The target is LolA from Bacteroidota, a carrier protein that ferries lipoproteins to the outer membrane. The site consists mainly of strands and loops, with hydrophobic side chains alongside polar and charged ones.

Target sequence: MKKSRRMKSTLSLFLLLFISTGLFAQTGQVDKKAKEILDGVSAKYKSFKSLKAHFTISVENPKDKKKDVQKGSISLKGSSYKLEIAGQDVISDGKTRWTFLKDANEIQIDNLKVDENSITPTNVFTLYEKGWNSKFTGEIKKGNISYQLIELVPIDPKSKNIFKVKLTINKLDKFIASAQIFDKNGSIQTITVETFSPNTVNDDTVFSFNAGKYPGAEVIDLR

Starting minibinder, 65 residues: EEPPTPEKMYEIMKKYYEARKKGKGEEAKEAKEEYSSYLSRFLDYFPGSYSFFFYILFYFPLLLQ

A model of the two together, with the target as the first chain:
């Protein structure tokens, strides 16, 4: 009886050593470089009262290799935005969303449903602060411009439809040059910023939906 | 009830736009109700996520062109 208890104690100690070794291998360091870079990026974007950007967005579905490319613009101020892309105008005041489909002459109205798992035009700069692990993956140079590469991966993969975000950051000016968003369904969305104009959206009526601009439009109200 | 899909959303949207071209009869009214109901479910299933922007920004415009 005393020998069996000693053997159990020895086995338990040996098992704890294996667990400790495994935990040490799994508890890699917090990526301080990634955090430093992203803190600088976030601080810069938070310093702006408003912004306007022109961008190119492409979507690739690996299954059929179809690649669609669109150019657009976005105006941001606080929680409000106006997005112009692919023959659509999307306006939000942070609560309600109005979508005008030009070719259909149709207005869709719905309540903006945003939770902690959403990626939005207004929160992309702060994703790393909560719910995402960040990793600095390297630096590349294109012409005379150096770019820092960051990957964001959800801490809880089951909570999100996105399993990875890749950011390409201009090292000098700290602006996000591009983002790639990797959907669990295999689609890859790439957003490339073509021009960026901080503090240039001063007319708040940009974010107001005006039905008078869309005479005869069919209304689909989903509220 | 099965979850909403992009393929079914496209099918219902196409049916609605075809019926809308024909006028405001009972067929157009029924198609609008089906469209509104399915669109509401579709937007709720993809609430403000990357997948929602992906389907709204890329699939709907391509399908309308």
């Amino acid at each position: 009886m005393k020998k069996s208890r000693r053997m159990k104690s020895t086995l338990s100690l040996f098992l704890l050593l294996f667990i400790s070794t495994g935990l040490f291998a799994q508890t890699g360091q917090v990526d301080k470089k990634a955090k430093e870079i992203l803190d600088g990026v976030s601080a810069k974007y938070k310093s702006f009262k408003s912004l306007k950007a022109h961008f190119t967005i492409s979507v690739e579905n690996p299954k059929d290799k179809k690649k669609d490319v669109q150019k657009g613009s976005i105006s941001l101020k606080g929680s409000s935005y106006k997005l112009e892309i692919a023959g659509q105008d999307v306006i939000s005041d942070g609560k309600t969303r109005w979508t005008f489909l030009k070719d259909a002459n149709e207005i869709q109205i719905d309540n903006l449903k945003v939770d902690e798992n959403s990626i939005t035009p207004t929160n992309v700069f702060t994703l790393y602060e909560k719910g995402w692990n960040s990793k600095f993956t390297g630096e590349i140079k294109k012409g005379n411009i150096s770019y820092q590469l960051i990957e964001l991966v959800p801490i809880d993969p089951k909570s999100k439809n996105i399993f990875k975000v890749k950011l390409t950051i201009n090292k000098l000016d700290k602006f996000i040059a591009s983002a790639q968003i990797f959907d669990k369904n295999g689609s890859i969305q790439t957003i490339t910023v073509e021009t960026f104009s901080p503090n240039t959206v001063n007319d708040d009526t940009v974010f107001s939906f005006n039905a008078g601009k869309y005479p005869g439009a069919e209304v689909i109200d989903l509220r | 009830e099965e979850p909403p899909t992009p393929e079914k959303m496209y099918e219902i949207m196409k049916k609605y736009y075809e019926a809308r071209k024909k006028g405001k009869g009972e067929e157009a009214k029924e198609a609008k109700e089906e469209y509104s109901s399915y669109l509401s479910r579709f937007l709720d299933y993809f609430p403000g996520s990357y997948s929602f922007f992906f389907y709204i920004l890329f699939y709907f415009p391509l399908l309308l062109q």

Nothing here is measured: all structures and effects on binding are computed. Each round mutates the parent sequence, meaning the best binder so far.

## Round 1

The variant combining Arg20 to Trp, Tyr50 to Gln, Phe58 to Glu and Leu62 to Arg is predicted to be strongly affinity-lowering. In the parent, Arg20 on helix 1 forms a salt bridge with target Glu106, while Tyr50 and Phe58 on helix 3 rest against target Asp183 and Val59. The variant cannot be placed reliably, so loss of these contacts is only a plausible cause.

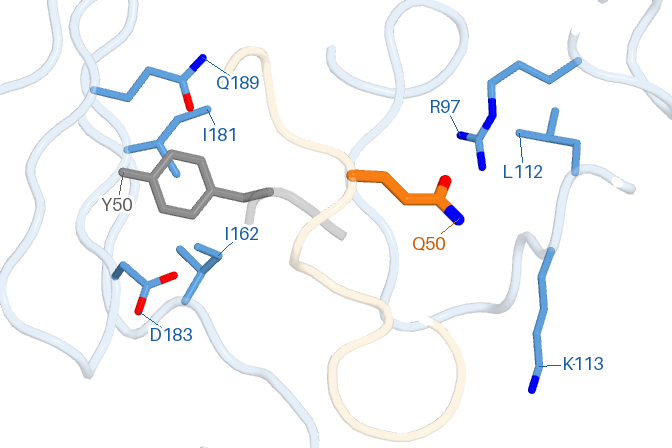
Tyr50 to Gln overlaid on the parent's pose, with the old side chain gray, the new one orange and target residues including Ile162, Ile181 and Asp183 blue. These views use one predicted model apiece and draw its polar contacts as dashes; the text follows the consensus of the predictions, so the two can differ.

## Round 2

Tyr16 to Trp, Ser40 to Phe and Asp44 to Asn are flagged for a large predicted affinity loss. The original residues, on helices 1 and 2, only graze the target, and no dependable pose emerges. The larger rings may crowd the interface.

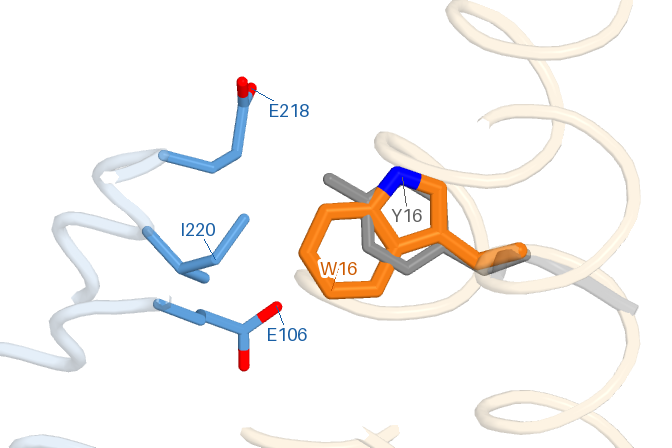
Tyr16 to Trp overlaid on the parent's pose, with target Glu106, Glu218 and Ile220.

## Round 3

When Phe54 to Tyr is introduced into the parent sequence, predicted binding holds about steady. This helix 3 position goes from brushing target Gln189 to hydrogen bonding with target Asn185, perhaps just repaying the cost of taking a hydroxyl out of water. Phe54 stays.

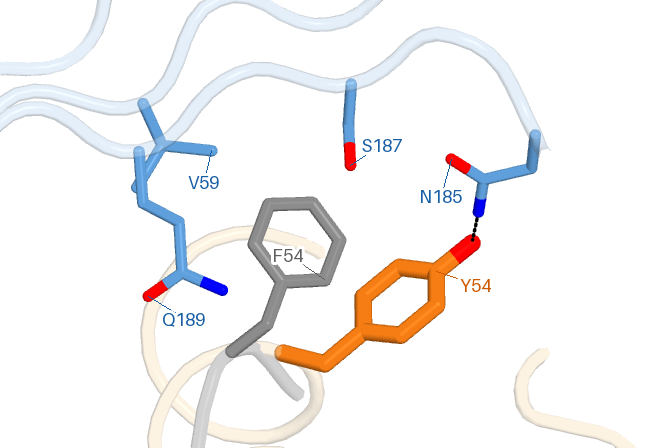
Phe54 to Tyr with target Asn185, Ser187 and Gln189.

## Round 4

Arg20 to Ile, Ser36 to Thr, Asp44 to Thr and Phe53 to Val leave predicted affinity diminished versus the parent sequence. Isoleucine cannot reproduce arginine's salt bridge to target Glu106 or its hydrogen bond to the target Ala104 backbone. The pose shifts, and Val53 makes only light contact with target Leu83 and Val90, probably too little to compensate.

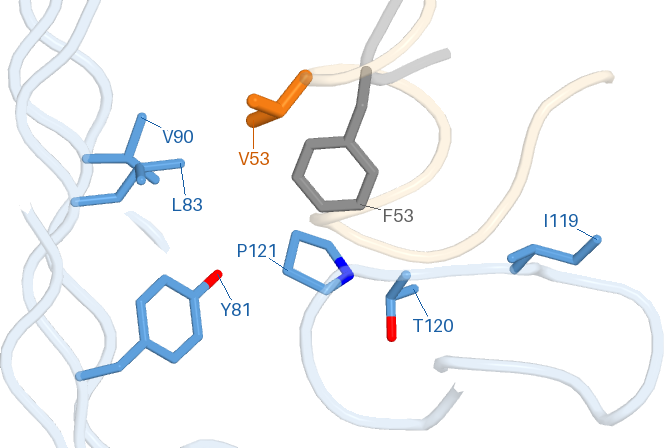
Phe53 to Val with target Leu83, Val90 and Pro121.

## Round 5

Upon Ile56 to Arg, Phe58 to Tyr and Leu64 to Phe, the complex is predicted to form more readily. Arg56 keeps the contacts with target Gln88, adding packing against target Thr99 and a hydrogen bond to target Gln108. Tyr58 trades contact with target Val59 for a hydrogen bond to target Asn61. Phe64 lies against target Asp103 and Ala104, whereas leucine has no stable partner. Any of these helix 3 mutations could contribute, and all are carried forward.

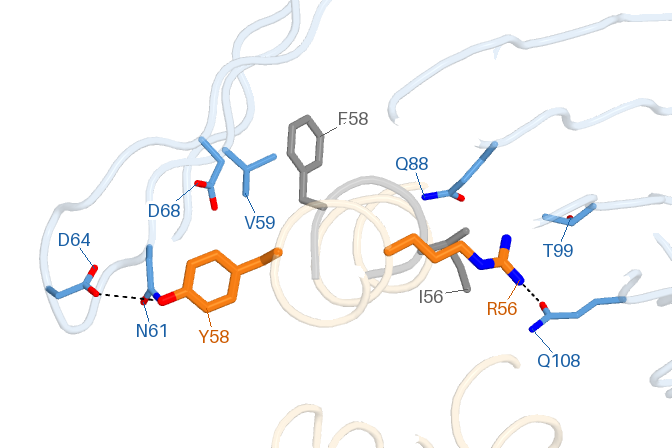
Ile56 to Arg and Phe58 to Tyr with target Asn61, Gln88, Thr99 and Gln108.

## Round 6

With Lys32 to Leu, Ser36 to Leu, Phe52 to Leu and Leu57 to Pro, modelled association seems to deteriorate sharply. No reliable pose results. Leucine cannot form the salt bridge between Lys32 and target Glu218, and proline may distort helix 3 where Leu57 meets target Ile57 and Ile85.

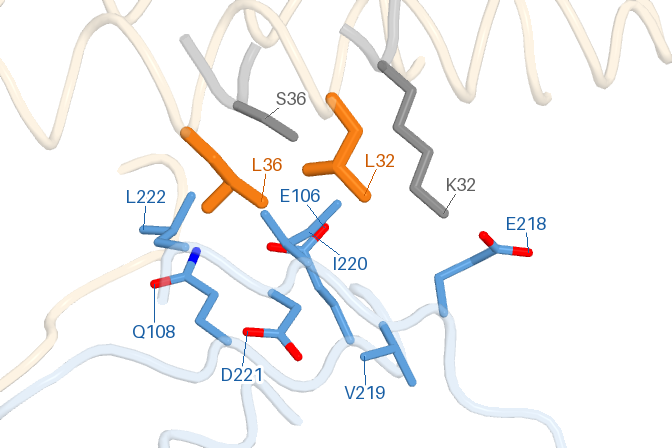
Lys32 to Leu and Ser36 to Leu overlaid on the parent's pose, with target Glu218, Ile220 and Leu222.

## Round 7

The variant with Pro47 to Ala, Phe53 to Ile, Leu57 to Met and Phe64 to Asn is computed to be affinity-lowering. Ile53 and Met57 both find hydrophobic partners, but Asn64 only skims target Asp103. The pose shifts, separating Tyr50 from target Asp183 and breaking the hydrogen bond from the Arg56 backbone to target Gln88. These losses apparently outweigh the new packing.

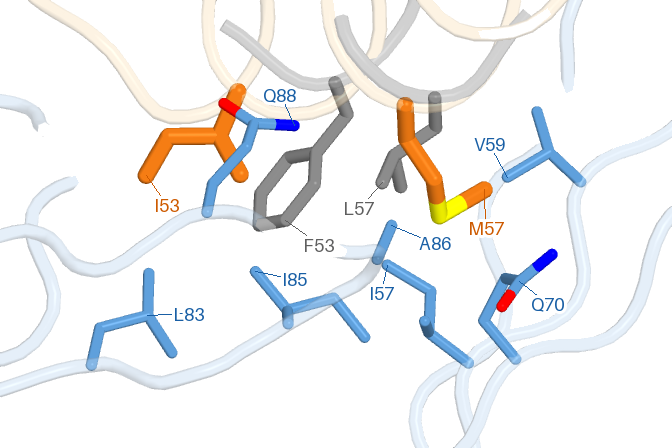
Leu57 to Met and Phe53 to Ile with target Ile57, Val59, Leu83 and Ile85.

## Round 8

Tyr17 to Phe, Tyr35 to Arg, Arg56 to Tyr and Phe64 to Val are flagged for a steep drop in expected affinity. Both tyrosine hydrogen bonds to target Glu106 disappear, and positions 56 and 64 disengage. Arg35 does form a salt bridge with that glutamate, but in a different pose, suggesting that charge pairing cannot replace the wider network.

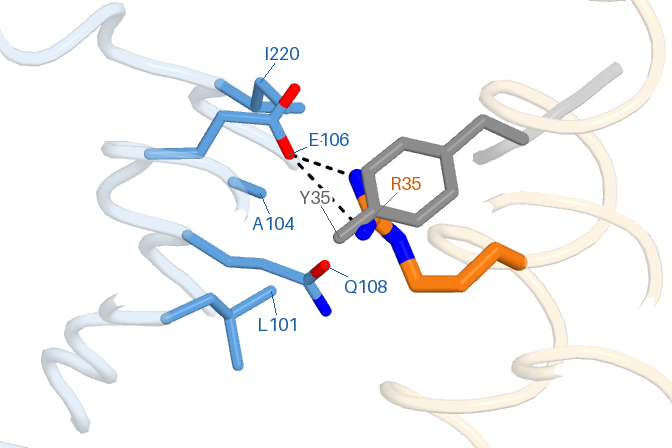
Tyr35 to Arg with target Leu101, Glu106 and Gln108.

## Round 9

When Arg20 to Trp, Tyr35 to His and Phe64 to Tyr enter the parent sequence, predicted binding declines greatly. Arg20 and Tyr35 both bond to target Glu106 in the parent, so replacing them together may undo an anchor. Without a trustworthy pose, this remains conjecture.

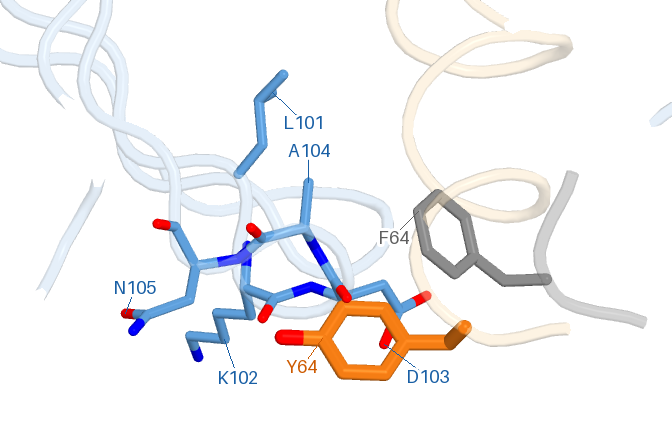
Phe64 to Tyr overlaid on the parent's pose, with target Asp103 and Ala104.

## Round 10

After Tyr17 to Glu, Ser49 to Thr and Phe64 to Leu, computed affinity is diminished. Glu17 loses the tyrosine's contacts with target Ala104 and Glu106, and may be repelled by the latter. Leu64 makes no lasting contact, and Phe60 leaves target Leu101 and Ala104. The loop residue Thr49 merely brushes target Tyr81.

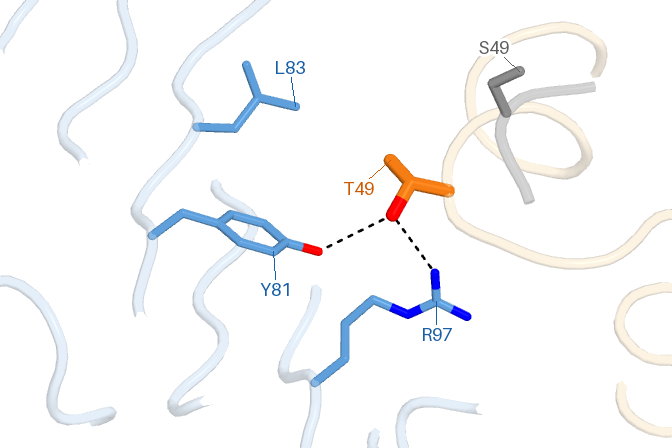
Ser49 to Thr with target Tyr81, Leu83 and Arg97, the parent overlaid on the new pose.

## Round 11

Upon Tyr50 to Trp, the complex is predicted to form far less readily. Tyrosine contacts target Asp183 and hydrogen bonds to target Asn185, whereas tryptophan settles among target Phe55, Ile57, Leu83 and Ile191. The pose shifts, and Tyr17 and Arg20 lose hold of target Ala104. In this sequence, fitting the larger ring seems to cost contacts elsewhere.

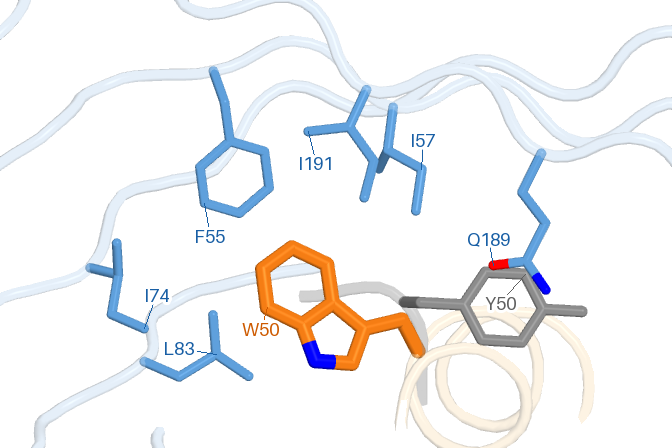
Tyr50 to Trp with target Phe55, Ile57, Leu83 and Ile191, the parent overlaid on the new pose.

## Round 12

With Arg56 to Asn, modelled association seems to hold. Asparagine still touches and hydrogen bonds to target Gln88 but gives up target Thr99 and Gln108, while Tyr50 gains contacts with target Ile162 and Asp183. A positive charge here appears dispensable, though the parent keeps Arg56.

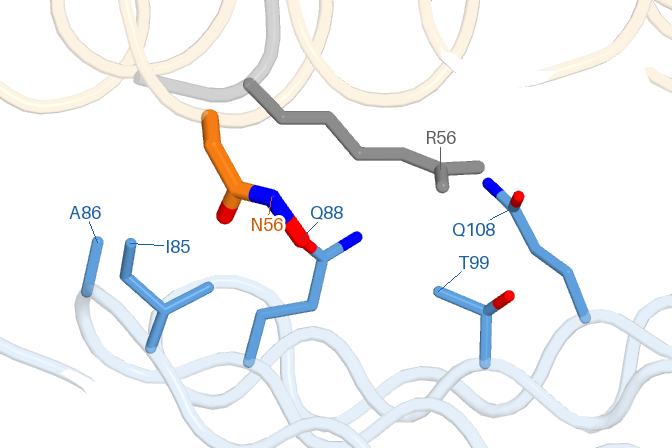
Arg56 to Asn with target Gln88, Thr99 and Gln108.

## Round 13

The variant with Pro47 to Ser, Tyr50 to Trp, Leu57 to Ile and Phe60 to Val is predicted to be affinity-enhancing. Trp50 now nestles among target Ile119, Ile162, Ile181 and Ile191 and hydrogen bonds to target Gln189, a setting suited to a greasy ring with a polar NH. Ser47 bonds to the target Lys113 backbone, binder Ile57 adds contact with target Val59, and Val60 meets target Gln88.

The contrast with round 11 shows that tryptophan's effect depends on its neighbors. Removing proline may let the adjoining loop adjust, since Gly48 and Ser49 gain hydrogen bonds to the target, but no variant isolates this. All four mutations are carried forward.

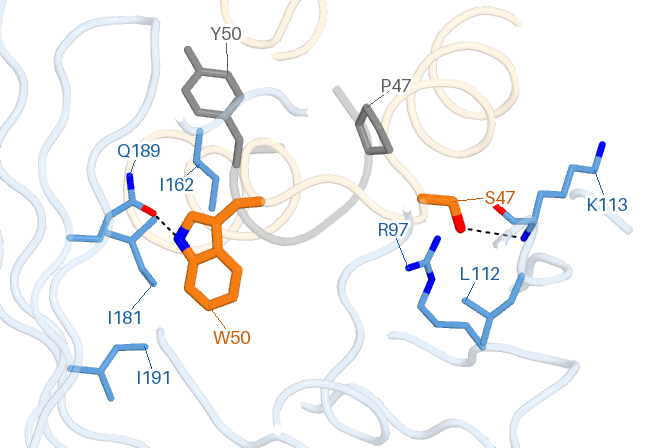
Tyr50 to Trp and Pro47 to Ser with target Lys113, Ile162, Ile181, Gln189 and Ile191.

## Round 14

Phe52 to Tyr is flagged for a predicted affinity gain. Either ring lies against target Arg97, so the direct contact does not explain the result, although a hydroxyl may suit this polar neighbor. Elsewhere on helix 3, Phe54 exchanges target Ser187 for Asn185, and Arg56 gains a hydrogen bond to target Gln88. Tyr52 is carried forward.

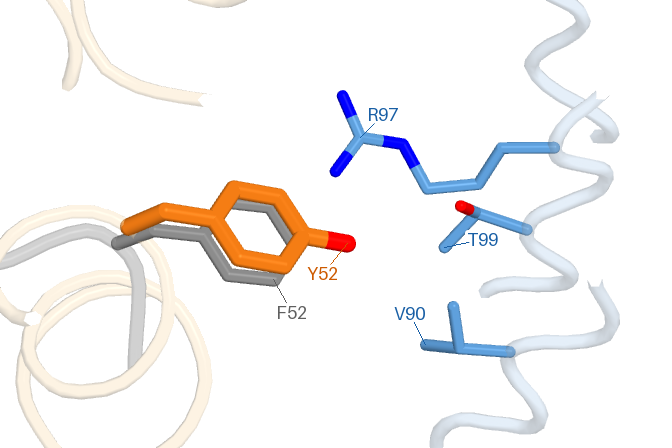
Phe52 to Tyr with target Val90, Arg97 and Thr99.

## Round 15

When Arg20 to Ser, Leu39 to Trp and Phe64 to Ile are introduced, predicted binding declines sharply. Ser20 loses arginine's bonds to target Ala104 and Glu106, Tyr35 also releases that glutamate, and Ile64 retains only target Asp103. A new hydrogen bond from Trp39 on helix 2 to target Asp110 seems insufficient to offset these losses.

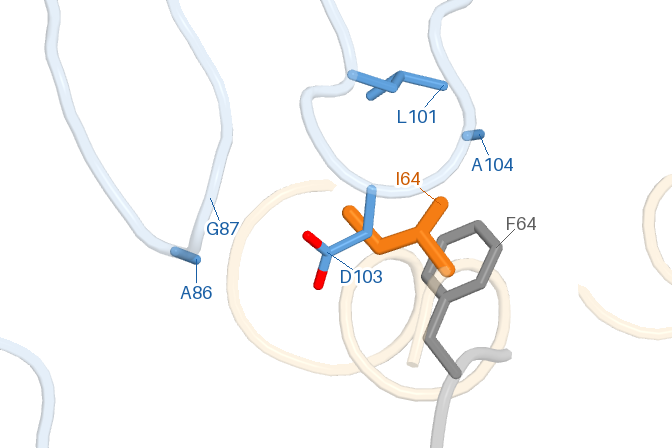
Phe64 to Ile with target Leu101, Asp103 and Ala104.

## The resulting design

The best design comes from round 14 and is predicted to bind far better than the start. It carries Pro47 to Ser, Tyr50 to Trp, Phe52 to Tyr, Ile56 to Arg, Leu57 to Ile, Phe58 to Tyr, Phe60 to Val and Leu64 to Phe.

Final sequence: EEPPTPEKMYEIMKKYYEARKKGKGEEAKEAKEEYSSYLSRFLDYFSGSWSYFFYRIYYVPLLFQ

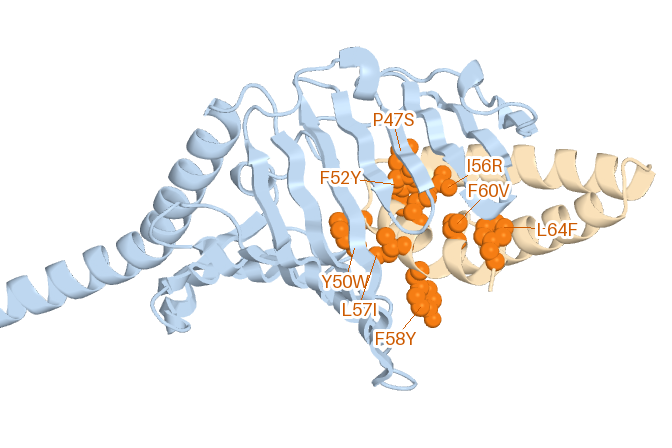
The final complex, with the target pale blue, the binder pale orange and side chains that differ from the start as orange spheres.

On helices 1 and 2, the predictions favor hydrogen bond donors and positive charges facing the target's acidic residues: Tyr17, Arg20 and Tyr35 around target Glu106, and Lys32 beside target Glu218. On helix 3, they favor Trp50 in the target's isoleucine cluster when accompanied by Ser47, Ile57 and Val60, and Tyr52 against target Arg97. They also favor a polar residue at 56 to engage target Gln88, an aliphatic one at 57, Tyr58 beside target Asn61, and Phe64 over target Asp103 and Ala104.

Every variant that replaces Arg20 or Phe64 fares worse, although always alongside other mutations. The predictions likewise argue against proline within helix 3, against enlarging position 50 on its own, and against new contacts that cost the binder its hold on target Ala104 and Glu106.